# Mutational analysis of a minibinder against a four-helix bundle protein

A methionine lies at the heart of the binding site on this target, a four-helix bundle protein from Negativicutes. Both helices of a 65-residue minibinder close around its flexible, nonpolar side chain.

Target sequence: MSRAATSVASNIAEGQSRGSAKDFIRFLYISNGSVAEIQTQLIICVEYGYLMQEDIDVAMDLAIQTAKMLNSLIKTIKIRNGMK

Starting binder sequence: MSEEERRRRRREMREEAREFQEENAEREYELFESDDDDDDDEVFSEKIELILGYVYMLKEYLSVL

Predicted complex (target, then binder):
């Protein structure tokens, strides 16, 4: 899970360093995929009894908000660049 | 790290995450929930900065699970 969270930040940074909006969007989608992986792994940990629901609630909320903001950022980039 | 220390750190991080979200609630709303679609470079940068703040808090919390 920690490796997936690092991937979220590193892919945002990688996308920023590229010189094209299309590449930036691609890396933002990769970041969003890492957020979804974290959410899934947290749910599985509770399902198998490794963690309690209250142990993951804060992380789930942070992940959900991160994904929402990443999606909004992708939309903004598309609008700025006249993309579909 | 002991399980007792993990539980203590989780409690501390839970409180810190709540404070982070409360401190940034109005900023988050203005940046992402408003009907203003005219983003300049400063607003765009602020959106990225806030996302990275959430990613940092998430990473820190995951480290104590």
């Amino acid at each position: 899970m920690s490796r997936a969270a690092t991937s979220v930040a590193s892919n945002i940074a990688e996308g920023q360093s590229r010189g094209s909006a299309k590449d930036f969007i691609r890396f933002l989608y990769i970041s969003n995929g890492s957020v979804a992986e974290i959410q899934t792994q947290l749910i599985i940990c509770v399902e198998y009894g490794y963690l309690m629901q209250e142990d993951i609630d804060v992380a789930m909320d942070l992940a959900i908000q991160t994904a929402k903001m990443l999606n909004s950022l992708i939309k903004t980039i598309k609008i700025r660049n006249g993309m579909k | 790290m002991s399980e007792e220390e993990r539980r203590r750190r989780r409690r501390e991080m839970r409180e810190e995450a709540r404070e982070f979200q409360e401190e940034n609630a109005e900023r988050e709303y203005e940046l992402f929930e408003s009907d203003d679609d005219d983003d300049d470079d400063e607003v765009f940068s602020e959106k990225i900065e806030l996302i990275l703040g959430y990613v940092y808090m998430l990473k820190e919390y995951l480290s104590v699970l």

That methionine, M69, shares a hydrophobic stripe with target L62 and L73, flanked by the charged D55 and R80. The binder's second helix supplies most of the interface, with support from its first helix and the connecting loop. All structures and outcomes here are computed predictions, and none has been tested experimentally. Each step mutates the reference, meaning the best design so far, and is compared with it.

## 1. D39T

Binder D39, in the connecting loop, rests against target T76. With D39T, the design scores level with the reference and is set aside. The threonine lies against target R80 instead, apparently an even trade of peripheral contacts.

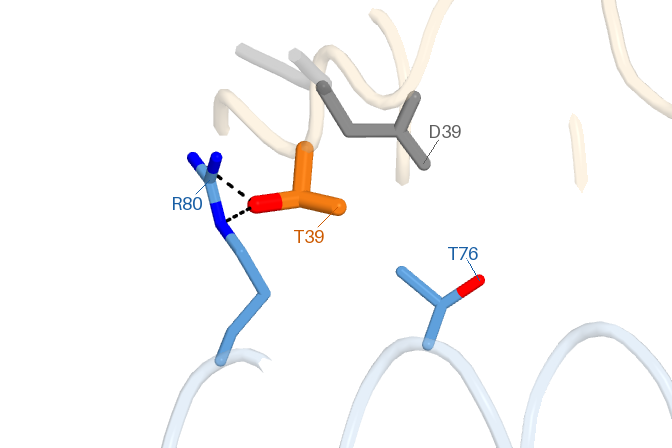
D39T near target T76 and R80, with the old side chain in gray, the new one in orange and target residues in blue. The close-ups each come from a single predicted structure, whose polar contacts are dashed; the text follows the consensus of the predictions, so the two can differ.

## 2. Q21I and L50P

Binder Q21, in helix 1, grazes target L62, while L50, in helix 2, sits against target M69. Predicted affinity falls with Q21I and L50P, and neither is kept. Isoleucine makes firmer contact with L62, but proline hardly reaches M69. Proline also lacks the backbone amide hydrogen that a helix needs, making it the likelier cause, although the two mutations are not separated.

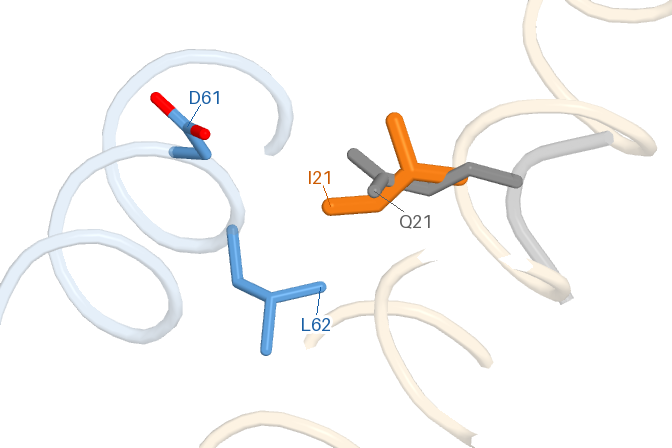
Q21I beside target D61 and L62.

## 3. E60V

E60V replaces a helix 2 glutamate that has no lasting contact with the target. Predicted affinity is essentially unchanged, so the reference stands. Valine does not engage the target either, which probably explains the indifference.

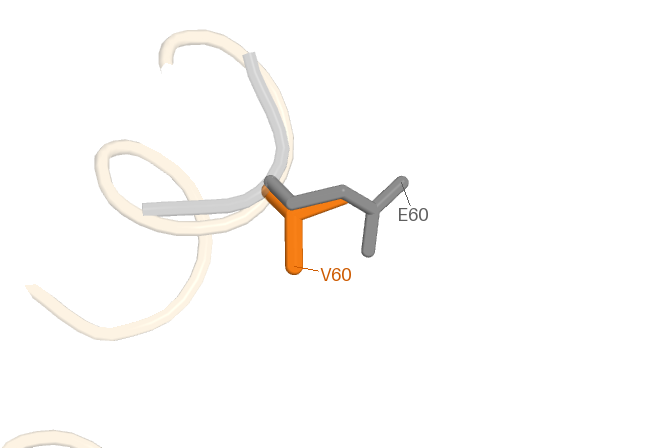
E60V, with no target residue near enough to show.

## 4. Q21M and E28K

Both mutations lie in helix 1, where Q21 brushes target L62 and E28 leans on target M69. The pair scores above the reference and is carried forward.

M21 now lies against target D61 and L62, and K28 spans target Q65 and M69. Elsewhere, binder R18 meets target V58, and binder Y54 gains a hydrogen bond to Q65. Methionine plausibly covers the nonpolar L62 better than glutamine does, while replacing the glutamate may remove a carboxylate poorly suited to the surface around M69. Neither mutation can be credited alone.

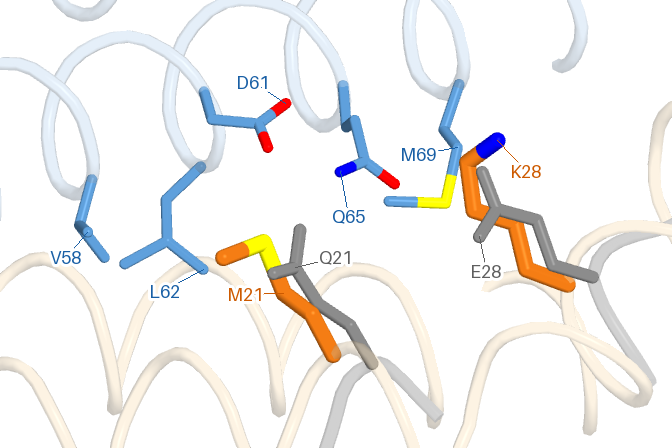
Q21M and E28K with target V58, D61, L62, Q65 and M69.

## 5. Y54I

Binder Y54, in the middle of helix 2, stretches across target L62, Q65 and M69 and hydrogen-bonds to Q65. Y54I scores below the reference, and tyrosine stays.

Isoleucine still touches L62 and M69 but loses Q65, which now hydrogen-bonds to binder K28. Binder R18, M21 and M57 also lose their hold on target V58, D61 and L62, respectively. The broad ring probably fills this space and supports its neighbors in a way that a short, branched side chain cannot.

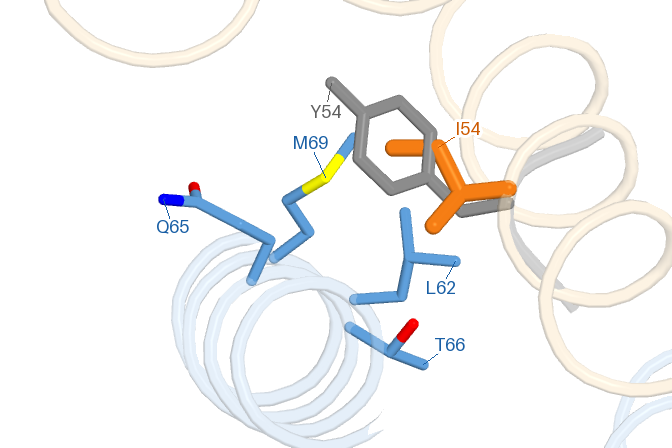
Y54I among target L62, Q65, T66 and M69.

## 6. E46A

Binder E46 sits in helix 2 without consistently touching the target. Trimming it with E46A leaves predicted affinity about where it was, and the mutation is dropped. Alanine is likewise out of contact, suggesting that the interface has little use for this side chain.

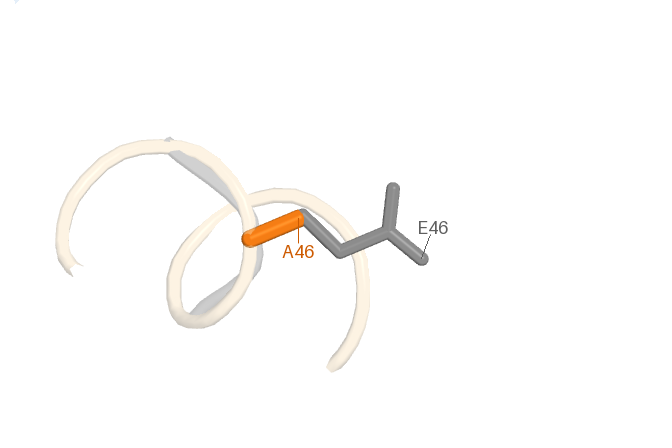
E46A, with no target residue within drawing range.

## 7. K28L

K28L removes the charge from the helix 1 position that lies across target Q65 and M69. The variant ties with the reference, which keeps its lysine.

Leucine covers the same residues, so the hydrocarbon portion of lysine seems to matter more than its positive charge. The hydrogen bond from binder Y54 to Q65 disappears at no evident cost, suggesting that the tyrosine contributes mainly through packing.

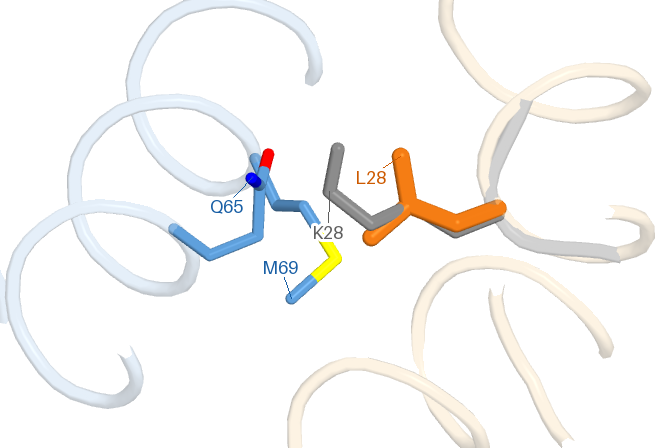
K28L against target Q65 and M69.

## 8. F44L

Near the start of helix 2, binder F44 nestles among target F24, L73, T76 and I77. With F44L, predicted affinity rises, and this design becomes the reference.

Leucine only skims target L73, T76, I77 and R80, so the contacts do not explain the gain. One possibility is that a smaller nonpolar side chain lets this end of the helix and the adjoining loop settle more comfortably.

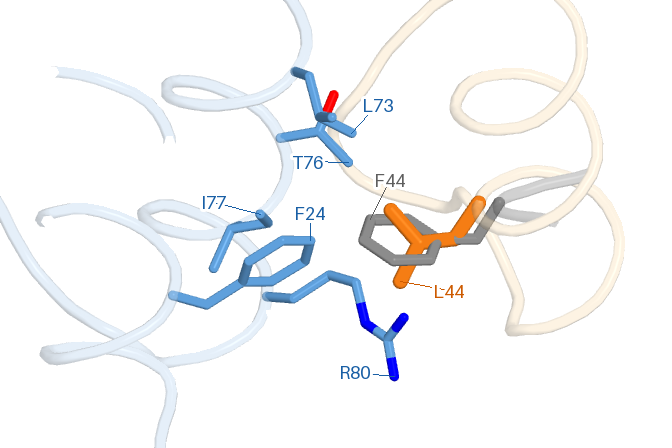
F44L with target F24, L73, T76, I77 and R80.

## 9. S45Q

S45Q lengthens a helix 2 serine that makes no stable contact with the target. The result is on a par with the reference and is not retained. Glutamine reaches far enough to hydrogen-bond to target Q16, but the bond may do little more than replace bonds to water.

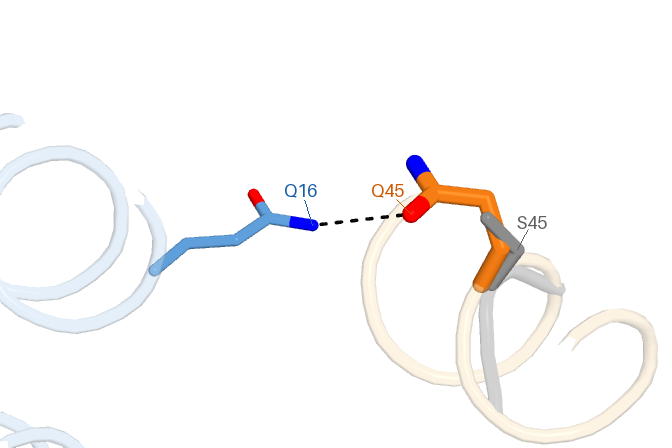
S45Q opposite target Q16.

## 10. R10H

Binder R10, early in helix 1, forms a salt bridge with target D55. Predicted affinity falls with R10H, so arginine remains.

Histidine touches D55 and hydrogen-bonds to its backbone, but the salt bridge is gone. Shorter and mostly uncharged at neutral pH, it is probably a poorer partner for this acidic edge of the site.

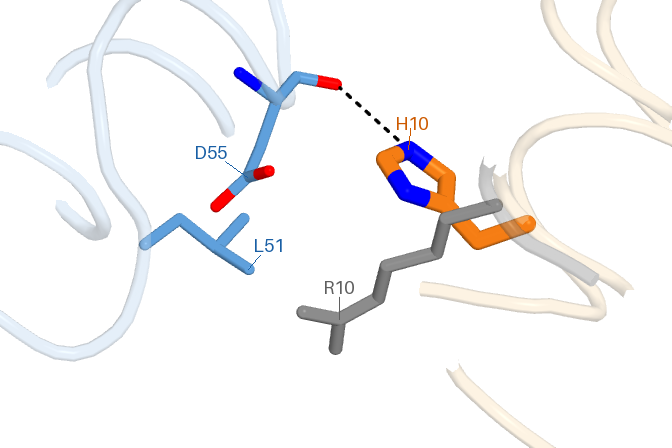
R10H near target L51 and D55.

## 11. R18L and Y61H

Binder R18, in helix 1, contacts target V58. Y61, late in helix 2, covers target V58 and A59 and hydrogen-bonds to the backbone of target D55. Together, R18L and Y61H make no clear difference to predicted affinity, and neither is adopted.

Both new residues preserve the packing, but H61 lacks the backbone bond. Binder R10 loses its salt bridge to D55, while binder D36 gains a hydrogen bond to target T76. Gains and losses may cancel, or the salt bridge may be only part of what R10 provides.

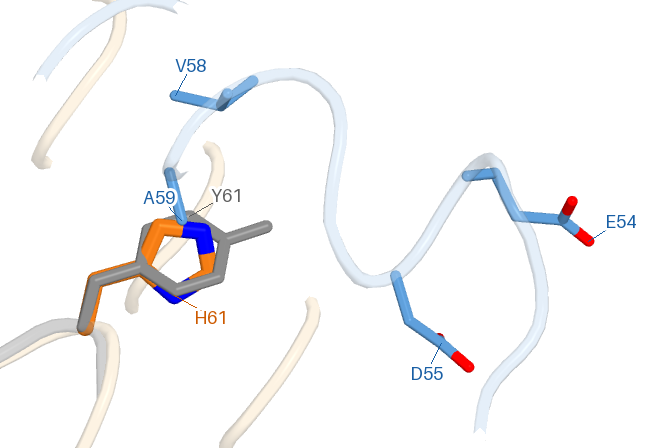
Y61H alongside target E54, D55, V58 and A59.

## 12. Y61N

Y61N puts a small amide in place of the same tyrosine, which lies over target V58 and A59 and bonds to the D55 backbone. The design scores above the reference and replaces it.

Asparagine gives up those contacts and touches target L62 instead, a shift that does not by itself account for the outcome. A ring may be slightly awkward here, which would fit the lack of gain with histidine, though that variant also carries R18L.

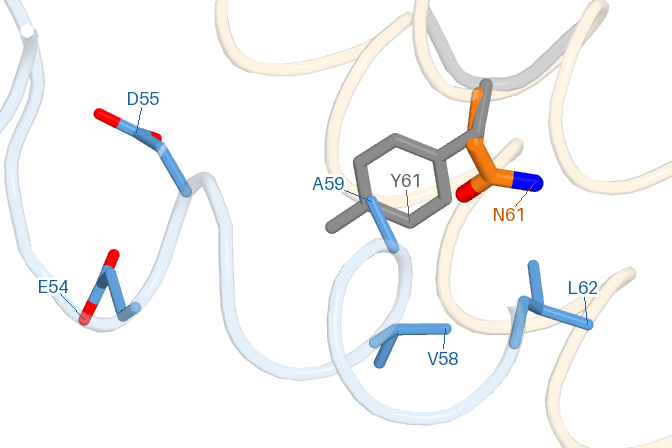
Y61N with target E54, D55, V58, A59 and L62.

## 13. D39T and S45Q

In the current reference, loop residue D39 touches target T76 and has a backbone hydrogen bond with target R80, while binder S45 has no regular partner. Predicted affinity holds steady with D39T and S45Q, leaving the reference in place. T39 keeps the R80 bond but leaves T76, and Q45 again bonds to target Q16. These polar adjustments appear to be worth little overall.

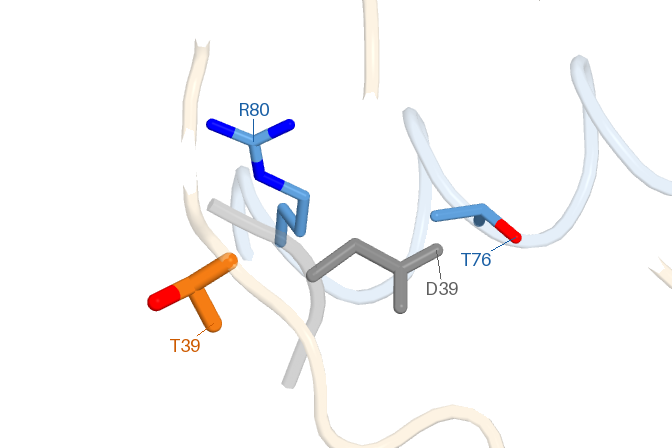
D39T beside target T76 and R80.

## 14. D40S

Binder D40, also in the loop, shares a backbone hydrogen bond with target R80. D40S scores about the same as the reference and is not kept. Serine retains only a glancing contact with R80, perhaps tolerated because neighboring loop aspartate D39 also engages that arginine.

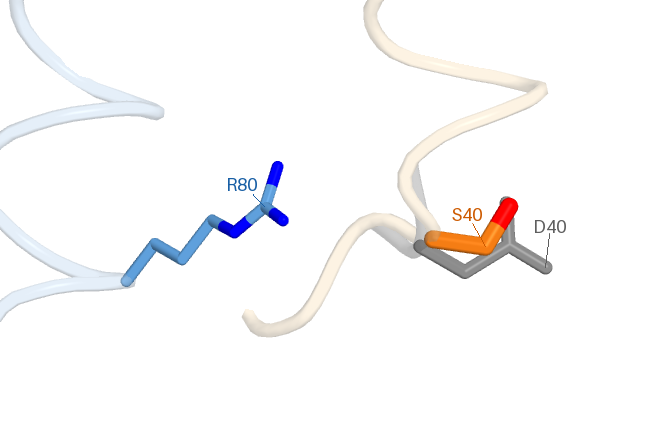
D40S next to target R80.

## 15. M1P and D39T

M1P alters the binder's first residue, which has no persistent target contact, and D39T alters the loop aspartate that meets target T76 and R80. Predicted affinity barely moves, and the reference is retained.

P1 stays off the interface. T39 keeps the backbone bond and lies against target T76, I79 and R80. Binder K28 gains a hydrogen bond to target Q65, but binder L50 loses contact with target M69, which may offset the additions.

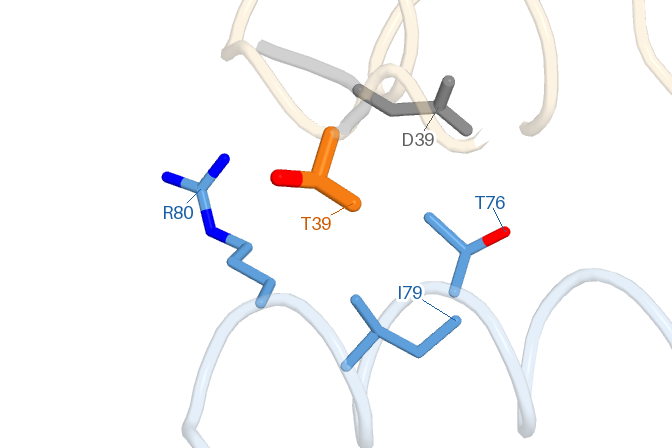
D39T with target T76, I79 and R80.

## 16. E19R

E19R reverses the charge of a helix 1 residue with no settled partner on the target. It scores even with the reference and goes no further. Arginine finds no partner either, probably leaving its charge to the solvent. The hydrogen bond between binder K28 and target Q65 reappears without evident benefit.

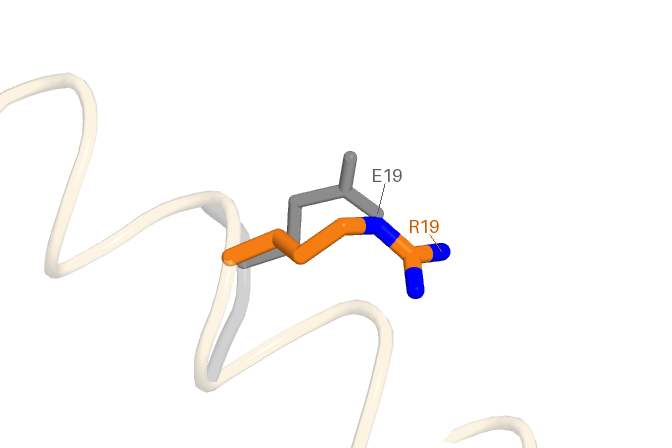
E19R, with no target residue close enough to appear.

## 17. R27L and D40S

Binder R27, in helix 1, makes no sustained target contact, whereas loop residue D40 has its backbone bond with target R80. Combining R27L and D40S has a neutral effect on predicted affinity, so both are discarded. L27 remains unengaged, S40 just brushes R80, and binder K28 again bonds to target Q65. Both mutated positions seem permissive.

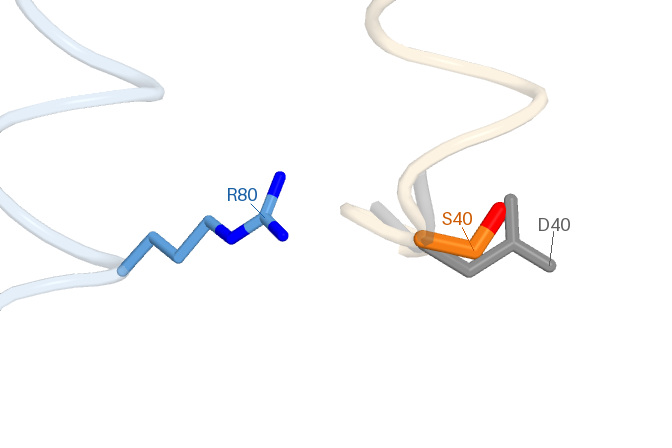
D40S near target R80.

## 18. S45Q

S45Q returns alone, now in a reference containing N61, where the helix 2 serine still lacks a steady partner. The two designs score alike, and serine stays. The hydrogen bond to target Q16 forms once more, supporting the inference that it roughly repays the cost of displacing water.

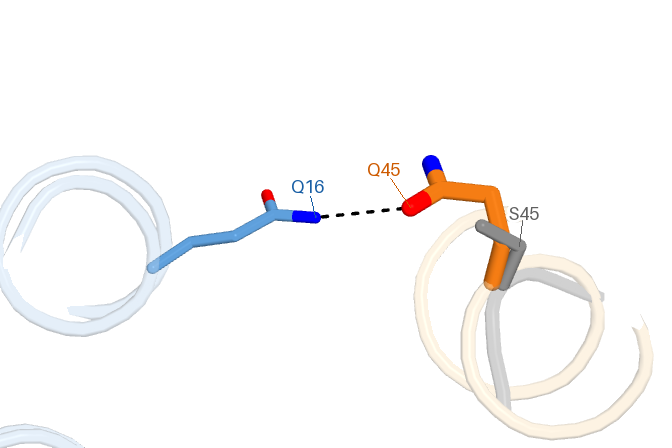
S45Q beside target Q16.

## 19. M57Y

Binder M57, in helix 2, presses against target L62. M57Y leaves predicted affinity much the same and is not carried forward. Tyrosine maintains that contact, while binder N61 loses its own contact with the same leucine. Either a flexible chain or an aromatic ring appears able to cover it.

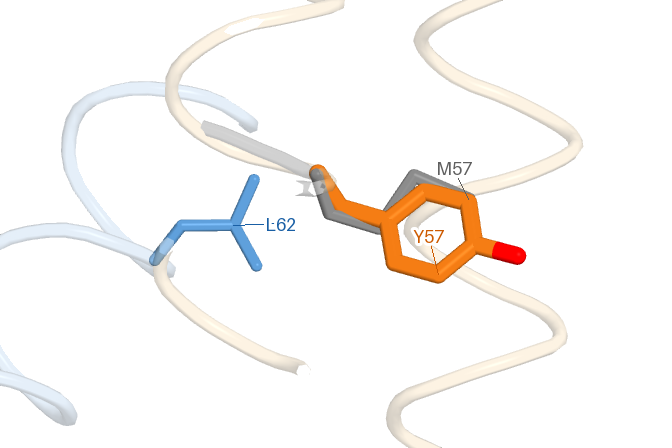
M57Y against target L62.

## The resulting design

The best design is the reference established in step 12, carrying Q21M, E28K, F44L and Y61N. It scores far above the starting binder, and its interface is predicted with confidence.

Final binder sequence: MSEEERRRRRREMREEAREFMEENAERKYELFESDDDDDDDEVLSEKIELILGYVYMLKENLSVL

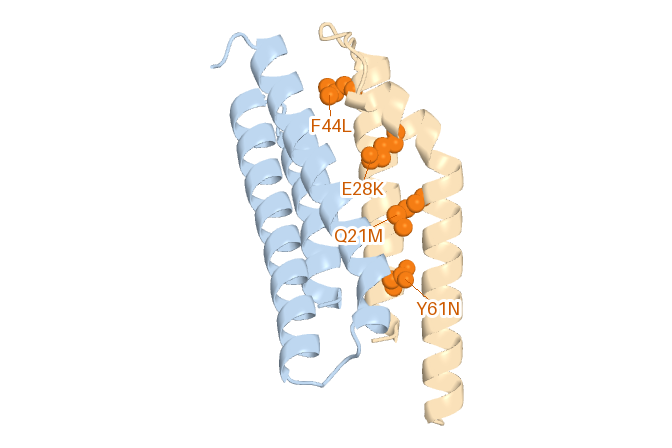
The final complex, with the target in pale blue, the binder in pale orange and the side chains that differ from the start as orange spheres.

## What the target wants from a binder

The predictions favor a continuous nonpolar face on helix 2. Binder L50, I51, Y54, M57 and L58 cover the target stripe from L62 through M69 to L73. Binder I48, L52, V55 and L62 extend this face toward target F24, I12, V8 and L42, respectively. Most of these positions are never mutated, so their roles rest on the modelled structure. Among those tested, position 54 prefers tyrosine to isoleucine, and position 57 accepts methionine or tyrosine.

On helix 1, the favored arrangement pairs methionine at 21 with lysine or leucine at 28, while F32 helps enclose target M69. Complementary charges frame the site, with binder R10 and R14 meeting target D55 and binder D41 meeting target R80. Toward the ends of helix 2, leucine at 44 and asparagine at 61 are favored over the original aromatics despite their lighter contact.

The predictions argue against replacing Y54 with a short branched residue, exchanging R10 for histidine and, probably, placing proline within helix 2. They offer no clear reward for an extra hydrogen bond to target Q16, for small polar swaps in the loop, or for the mutations tried away from the interface.